Side-chain replacements in a nanobody against a Lysobacter DUF695 protein

The target was a DUF695 domain-containing protein from Lysobacter, and the sequence used may represent one domain of it. The site lay mainly on its beta strands, with contributions from loops, and offered a mixture of charged, aromatic and aliphatic side chains.

Target sequence: MGWWSRWFGKRGIAENGEHAVIVSFDYGSPDTAALAELGEQLRAALGDSGDGEYDGHEIAENGSDGTFFMYGPDADRILARVRPLLEGHGQLRHLTARLRYGEAGRNAPETVLEIG

Starting nanobody (VHH) sequence: EVQLLESGGGEVQPGGSLRLSCAASGFTLRRRNMSWYRQAPGKQREWVSTIKTDGSTHYAESVKGRFTISRDNAKNTLYLQMSSLRAEDTAVYYCAKGRKLATGPVDDESNYAYWGQGTLVTVKP

The two are predicted to dock like this:
Amino acid sequence: MGWWSRWFGKRGIAENGEHAVIVSFDYGSPDTAALAELGEQLRAALGDSGDGEYDGHEIAENGSDGTFFMYGPDADRILARVRPLLEGHGQLRHLTARLRYGEAGRNAPETVLEIG
Amino acid sequence: EVQLLESGGGEVQPGGSLRLSCAASGFTLRRRNMSWYRQAPGKQREWVSTIKTDGSTHYAESVKGRFTISRDNAKNTLYLQMSSLRAEDTAVYYCAKGRKLATGPVDDESNYAYWGQGTLVTVKP
Repeated sequence: MGWWSRWFGKRGIAENGEHAVIVSFDYGSPDTAALAELGEQLRAALGDSGDGEYDGHEIAENGSDGTFFMYGPDADRILARVRPLLEGHGQLRHLTARLRYGEAGRNAPETVLEIG
Repeated sequence: EVQLLESGGGEVQPGGSLRLSCAASGFTLRRRNMSWYRQAPGKQREWVSTIKTDGSTHYAESVKGRFTISRDNAKNTLYLQMSSLRAEDTAVYYCAKGRKLATGPVDDESNYAYWGQGTLVTVKP
């Protein structure tokens, strides 16, 4: 890795593949505006820190459960950045984070954590 | 807000070509399996083609060799290049965004969360 820092400088993380943090949760509220607002907080936190990118959410039609999608060079850093925001939102239940440590479709290692 | 906006449909003679576009916003297109579907009048909506997150492409037998799915990640846009068009290709064509991580068959409609309004392709004699 020494030659990366000296001659190529800024390329190492992009070449290791894209990690993902996918957070599933139970909800049970019709208030989709509150979820969109939380999504914007996730976007801002990841963008400001440079740790990743928020790529939207999905929610069941009846509001029973949903998923947030986040991507970046390091799933652990992404989770560390967003976890306080997710835990601070009192309406989310059974928060489960799926961390993928590499590109989709490449048998990348995954870890599943309950985080709230 | 997720939006899918299809364009590029129109009238064409048999044997002709068209390129359909699907401009995506509200999500990063390359991070989802993306599909084209079509629906002719009086028929069920049918799967046409999928490009998966890993870049692999898949086609219905009826279009294989004639249609090519592709994407431009910088423009967040999905394409369907159609050639050797036939009367039976007349349909409204829909762009569909895959749900979460792709674990099921690419031609199963239940694996897609959001759909565009469609663009009409008419192949005339």

The site comprised target strand residues I22, E53, D55, G56, H57, E58, I59, F69, Y71 and R100, together with loop residues E18 and A104. Numbering ran sequentially along each chain and followed no antibody convention. All structures and effects on binding described here were computed, and experiments would be needed to confirm them. In each round, one or two replacements were made in the working design, the best variant up to that point, and the result was compared with it.

Round 1. The replacement R31I exchanged a positively charged CDR1 side chain for a branched hydrophobic one. The starting nanobody could not be placed reliably on the target, so R31 had no assignable partners. The change was predicted to be harmful and was not kept. The variant's placement was also uncertain, leaving no contacts to explain the result.

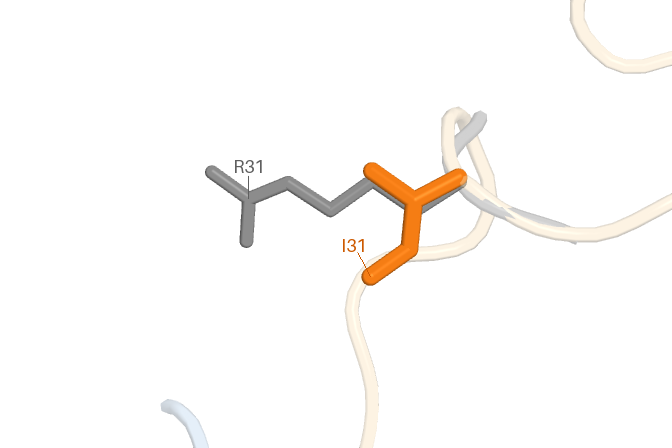
R31I is shown with the old binder laid onto the new pose, the old side chain in gray and the new one in orange; target residues, blue in the close-ups, are too distant to be drawn here. Only one of the repeated predictions is pictured each time, with dashes for its possible hydrogen bonds; some don't hold up in repeat predictions, and the text doesn't count them.

Round 2. F27Y+R31Q added a hydroxyl to one CDR1 residue and turned another into a neutral amide. Neither original residue had dependable contacts. Together the replacements were predicted to be harmful, and the starting sequence remained the working design. No trustworthy binding geometry emerged, and this round alone could not apportion the loss between the two positions.

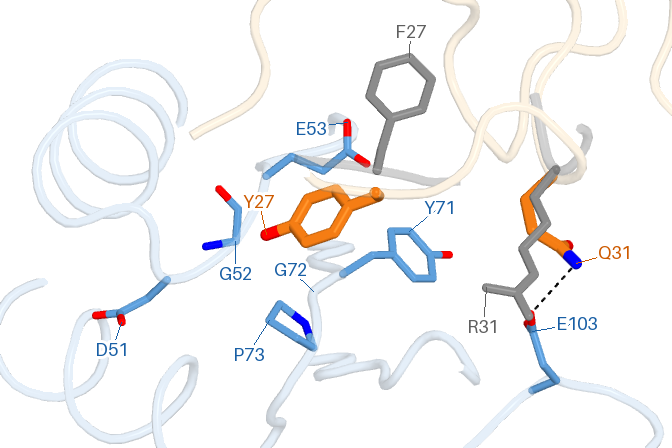
F27Y+R31Q is shown with the old binder laid onto the new pose, near target residues including D51, E53, Y71 and E103.

Round 3. R31Q was made alone, with the partners of the arginine still undefined. It was predicted to be harmful and was dropped. The complex remained unresolved, but both a hydrophobic and a neutral polar residue had now fared worse than arginine, suggesting that its charge or reach mattered at binder position 31.

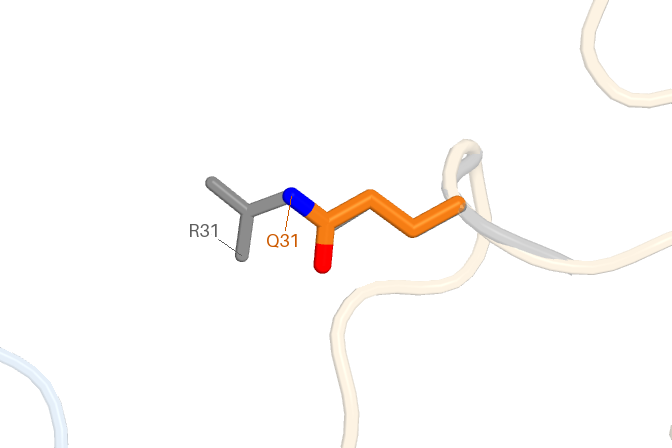
R31Q is shown with the old binder laid onto the new pose and no target residue near enough to be drawn.

Round 4. F27V+R32H put a smaller hydrophobic residue and a mostly uncharged histidine into CDR1, at positions with no established contacts. The pair was predicted to be harmless, performing about as well as the working design, and was not adopted. With neither version docked convincingly, the result said little about what these positions would need in a formed interface.

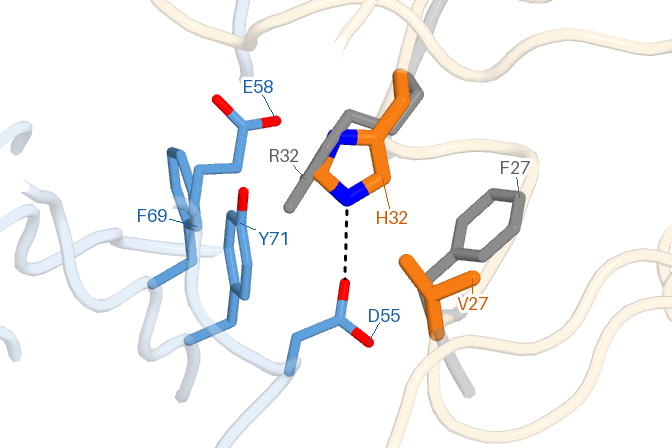
F27V+R32H is shown with target residues D55, E58, F69 and Y71.

Round 5. K52E+K100R reversed a charge in CDR2 and exchanged one positive side chain for another in CDR3. Neither lysine could be assigned a partner. The predicted effect was essentially neutral, so the working design stayed as it was. The nanobody still lacked a settled orientation, and the separate effects of the two replacements were unknown.

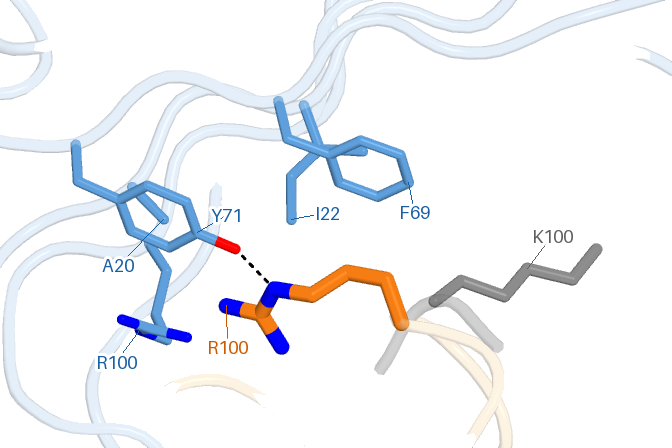
The binder replacement K100R is shown with target residues A20, I22, F69, Y71 and R100.

Round 6. K100E reversed the charge of the same CDR3 lysine, whose contacts were undetermined. This replacement was predicted to be strongly helpful, and the variant became the working design. The nanobody now took up a defined position, in which its E100 lay against target I22 and F69, hydrogen-bonded to target Y71 and formed a salt bridge with target R100. Charge complementarity was the likely reason. A lysine or arginine here would face the target's own arginine, whereas glutamate could pair with it and also accept a hydrogen bond from the tyrosine hydroxyl.

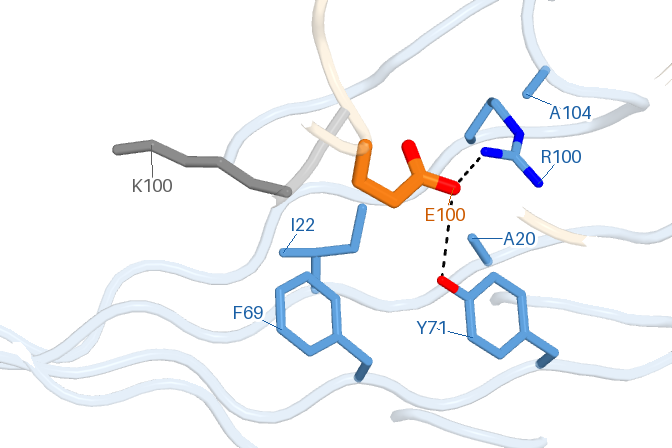
The binder replacement K100E is shown with target residues A20, I22, F69, Y71, R100 and A104.

Round 7. T53Y placed a large aromatic residue in CDR2, where threonine had only grazed target A104. The replacement was predicted to be harmful, and threonine was retained. The tyrosine rested against target A104 and G105, but binder E100 lost its hydrogen bond to target Y71. Accommodating the ring may have shifted the nanobody enough to disturb a more valuable interaction.

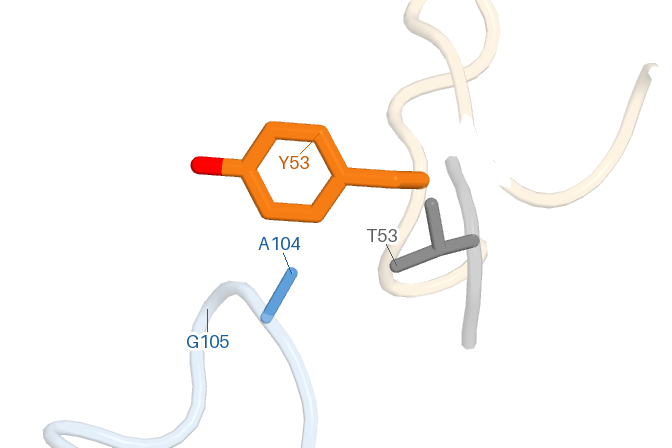
T53Y is shown with target residues A104 and G105.

Round 8. E100Q removed the charge, while largely preserving the shape, of the binder glutamate that contacted target I22, F69, Y71 and R100. Predicted to be harmful, it was not carried forward. Glutamine kept the packing against I22 and F69 and the hydrogen bond to Y71, but could not form the salt bridge. Elsewhere, binder R32 traded its salt bridge with target E58 for a hydrogen bond to target Y71, and binder Y114 lost contact with E58. The comparison suggested that the negative charge contributed beyond shape and hydrogen bonding.

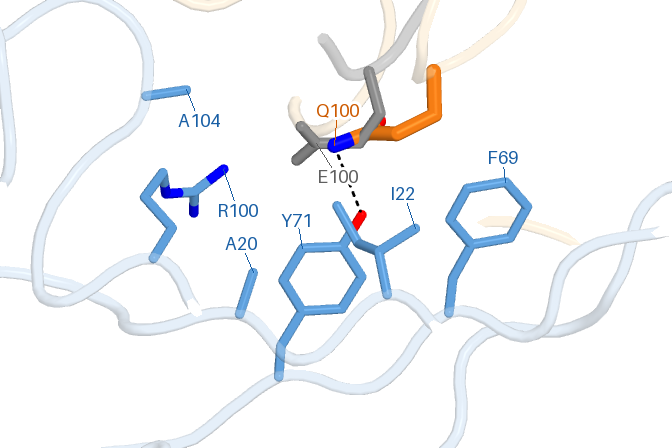
E100Q is shown with target residues A20, I22, F69, Y71, R100 and A104.

Round 9. F27G+L101G removed two hydrophobic side chains. F27 in CDR1 had made only marginal contact with target D55, while L101 in CDR3 had lain against target I22 and R98. The combination was predicted to be helpful, and both glycines entered the working design. G27 only brushed target D55, as G101 did target A104, but their neighbours changed partners. Binder T28 settled against target D55, binder R30 formed a salt bridge with target E53, and binder E100 gained one with target R98. In exchange, the binder lost the packing of R31 on target D55 and of R32 on target F69, along with the salt bridge from its K97 to target E58. Reduced bulk or greater backbone freedom may have let the loops seat differently, although neither glycine could be credited individually.

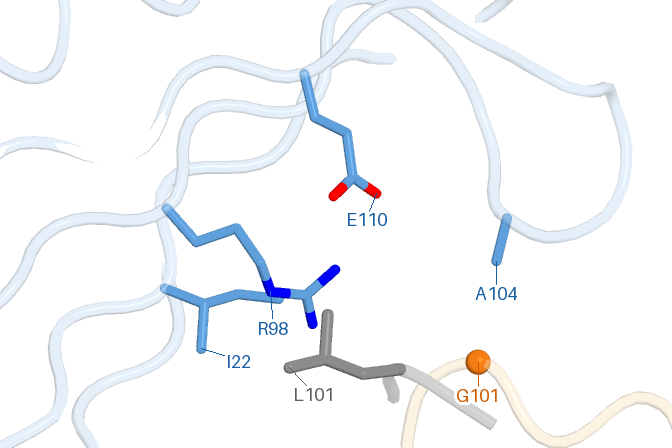
L101G is shown with target residues I22, R98, A104 and E110.

Round 10. R32A truncated the CDR1 arginine that formed a salt bridge with target E58. The change was predicted to be very harmful and was discarded. Alanine made no persistent contact with the target, and the packing of binder T28 on target D55 and the salt bridge from binder R30 to target E53 also disappeared. R32 therefore seemed to help hold CDR1 against the acidic surface. Histidine had been tolerated here in round 4, but alongside another replacement and before there was a defined interface to lose.

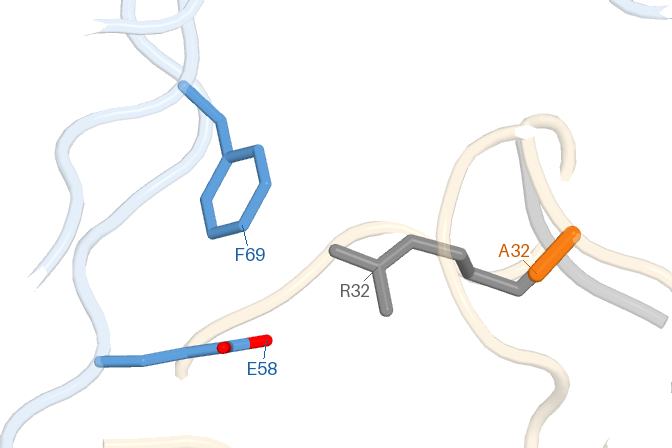
R32A is shown with target residues E58 and F69.

Round 11. R31N shortened and neutralized the CDR1 arginine that formed salt bridges with target E18, E53 and D55 and leaned on target Y71. A strongly harmful effect was predicted, so arginine stayed. Asparagine still touched Y71 and hydrogen-bonded to E18, but the ionic pairing was gone. Binder R32 switched its salt bridge from target E58 to D55, and binder T28 lost its packing on D55. A new salt bridge from binder K97 to target D55 and a hydrogen bond from binder Y114 to target E58 did not compensate. Taken with the isoleucine and glutamine variants, the result suggested that this acidic cluster called for a long, positive side chain.

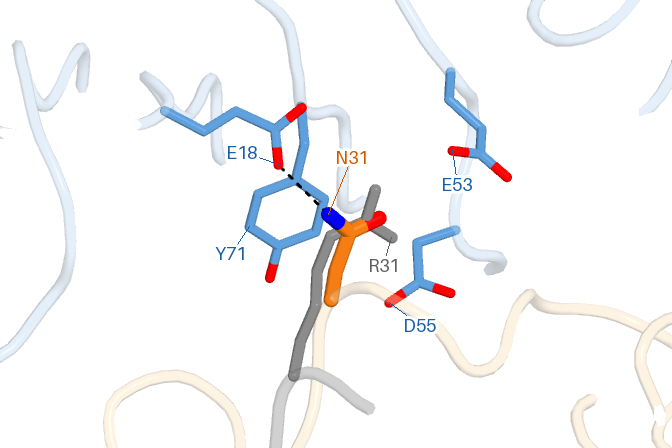
R31N is shown with target residues E18, E53, D55 and Y71.

Round 12. Y114M substituted flexible methionine for the CDR3 tyrosine that rested against target E58. It was predicted to be helpful and joined the working design. Methionine maintained the contact with E58, and the nanobody's N-terminal framework now reached the target. Binder E1 lay against target H57, while binder V2 made a backbone-to-backbone hydrogen bond with H57 and touched E58. Removing the rigid ring probably made room for the N terminus to approach this strand.

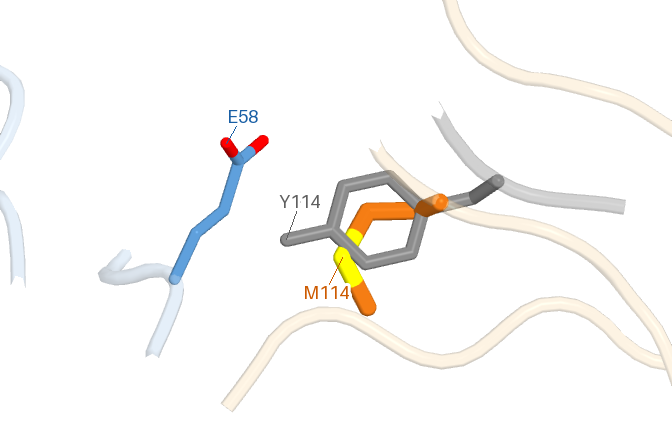
Y114M is shown with target residue E58.

Round 13. E100K restored the original lysine in place of the binder glutamate, which at this stage packed against target I22, F69 and Y71, hydrogen-bonded to Y71 and paired with target R100. The reversal was predicted to be severely harmful and was rejected. The nanobody could no longer be positioned reliably, consistent with repulsion from the target arginine. The replacements accepted since round 6 were not enough to sustain the modelled interface with lysine here.

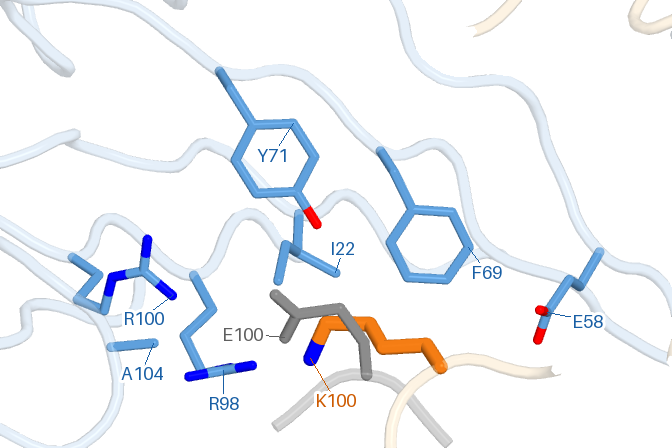
E100K is shown with target residues including I22, F69, Y71, R98 and R100.

Round 14. E100K+A102Y combined that lysine with a tyrosine further along CDR3. Binder E100 had the contacts just described, and A102 had no lasting partner. This pair was also predicted to be very harmful, leaving the working design unchanged. The binding geometry was again uncertain. Lysine alone had been sufficient for a large loss, so the round showed only that the tyrosine did not rescue it.

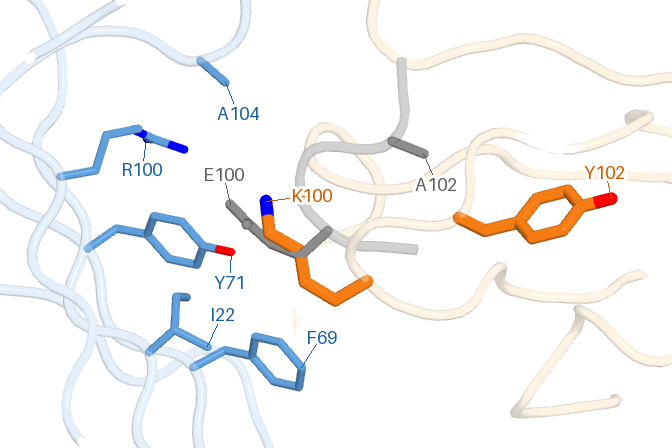
E100K+A102Y is shown with target residues I22, F69, Y71, R100 and A104.

Round 15. E100P introduced proline where the binder glutamate engaged target I22, F69, Y71 and R100. Proline was predicted to be highly harmful and was not retained. It kept only the contact with F69, and binder E1 and V2 lost their interactions with target H57 and E58. Unlike glutamine, proline offered no side-chain hydrogen bond, and its ring may also have constrained CDR3 unfavorably.

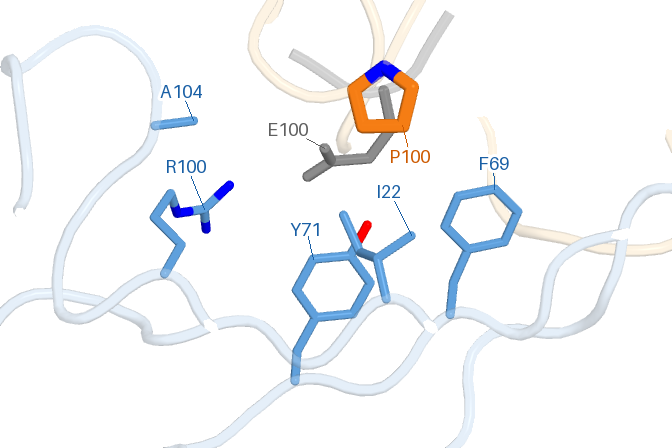
E100P is shown with target residues I22, F69, Y71, R100 and A104.

The best design overall was the variant from round 12, which carried F27G+K100E+L101G+Y114M. It was predicted to bind far better than the starting nanobody, and its interface was modelled with confidence.

Final sequence: EVQLLESGGGEVQPGGSLRLSCAASGGTLRRRNMSWYRQAPGKQREWVSTIKTDGSTHYAESVKGRFTISRDNAKNTLYLQMSSLRAEDTAVYYCAKGREGATGPVDDESNYAMWGQGTLVTVKP

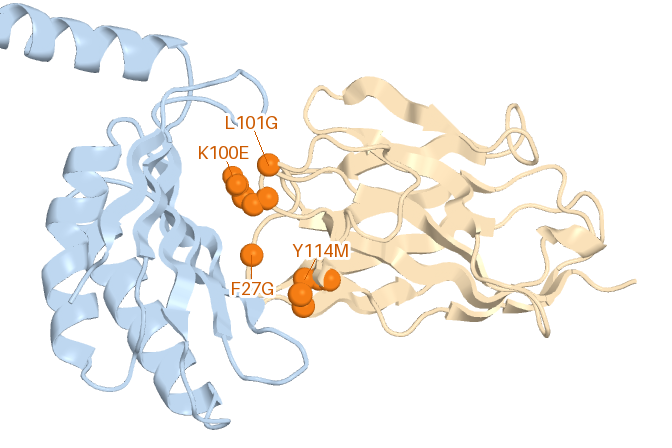
The whole final complex is shown with the target in pale blue, the binder in pale orange and the side chains that differ from the start as orange spheres.

Against this target, the predictions favored a binder that matched two oppositely charged regions. At binder position 100 they favored glutamate, which could pair with target R100, hydrogen-bond to target Y71 and lie against target I22 and F69. In CDR1 they favored long, positive side chains, with R31 facing target E18, E53 and D55, and R32 facing target E58. Binder R30 added a salt bridge to target E53, and binder T28 hydrogen-bonded to target D55, although neither was varied.

Around these anchors, the predictions favored smaller or more flexible residues: glycines at binder positions 27 and 101, tested only as a pair, and methionine at 114, which was accompanied by backbone pairing between binder V2 and target H57. They disfavored lysine, proline and, less severely, glutamine at binder position 100, as well as neutral residues at 31, alanine at 32 and a bulky tyrosine at 53.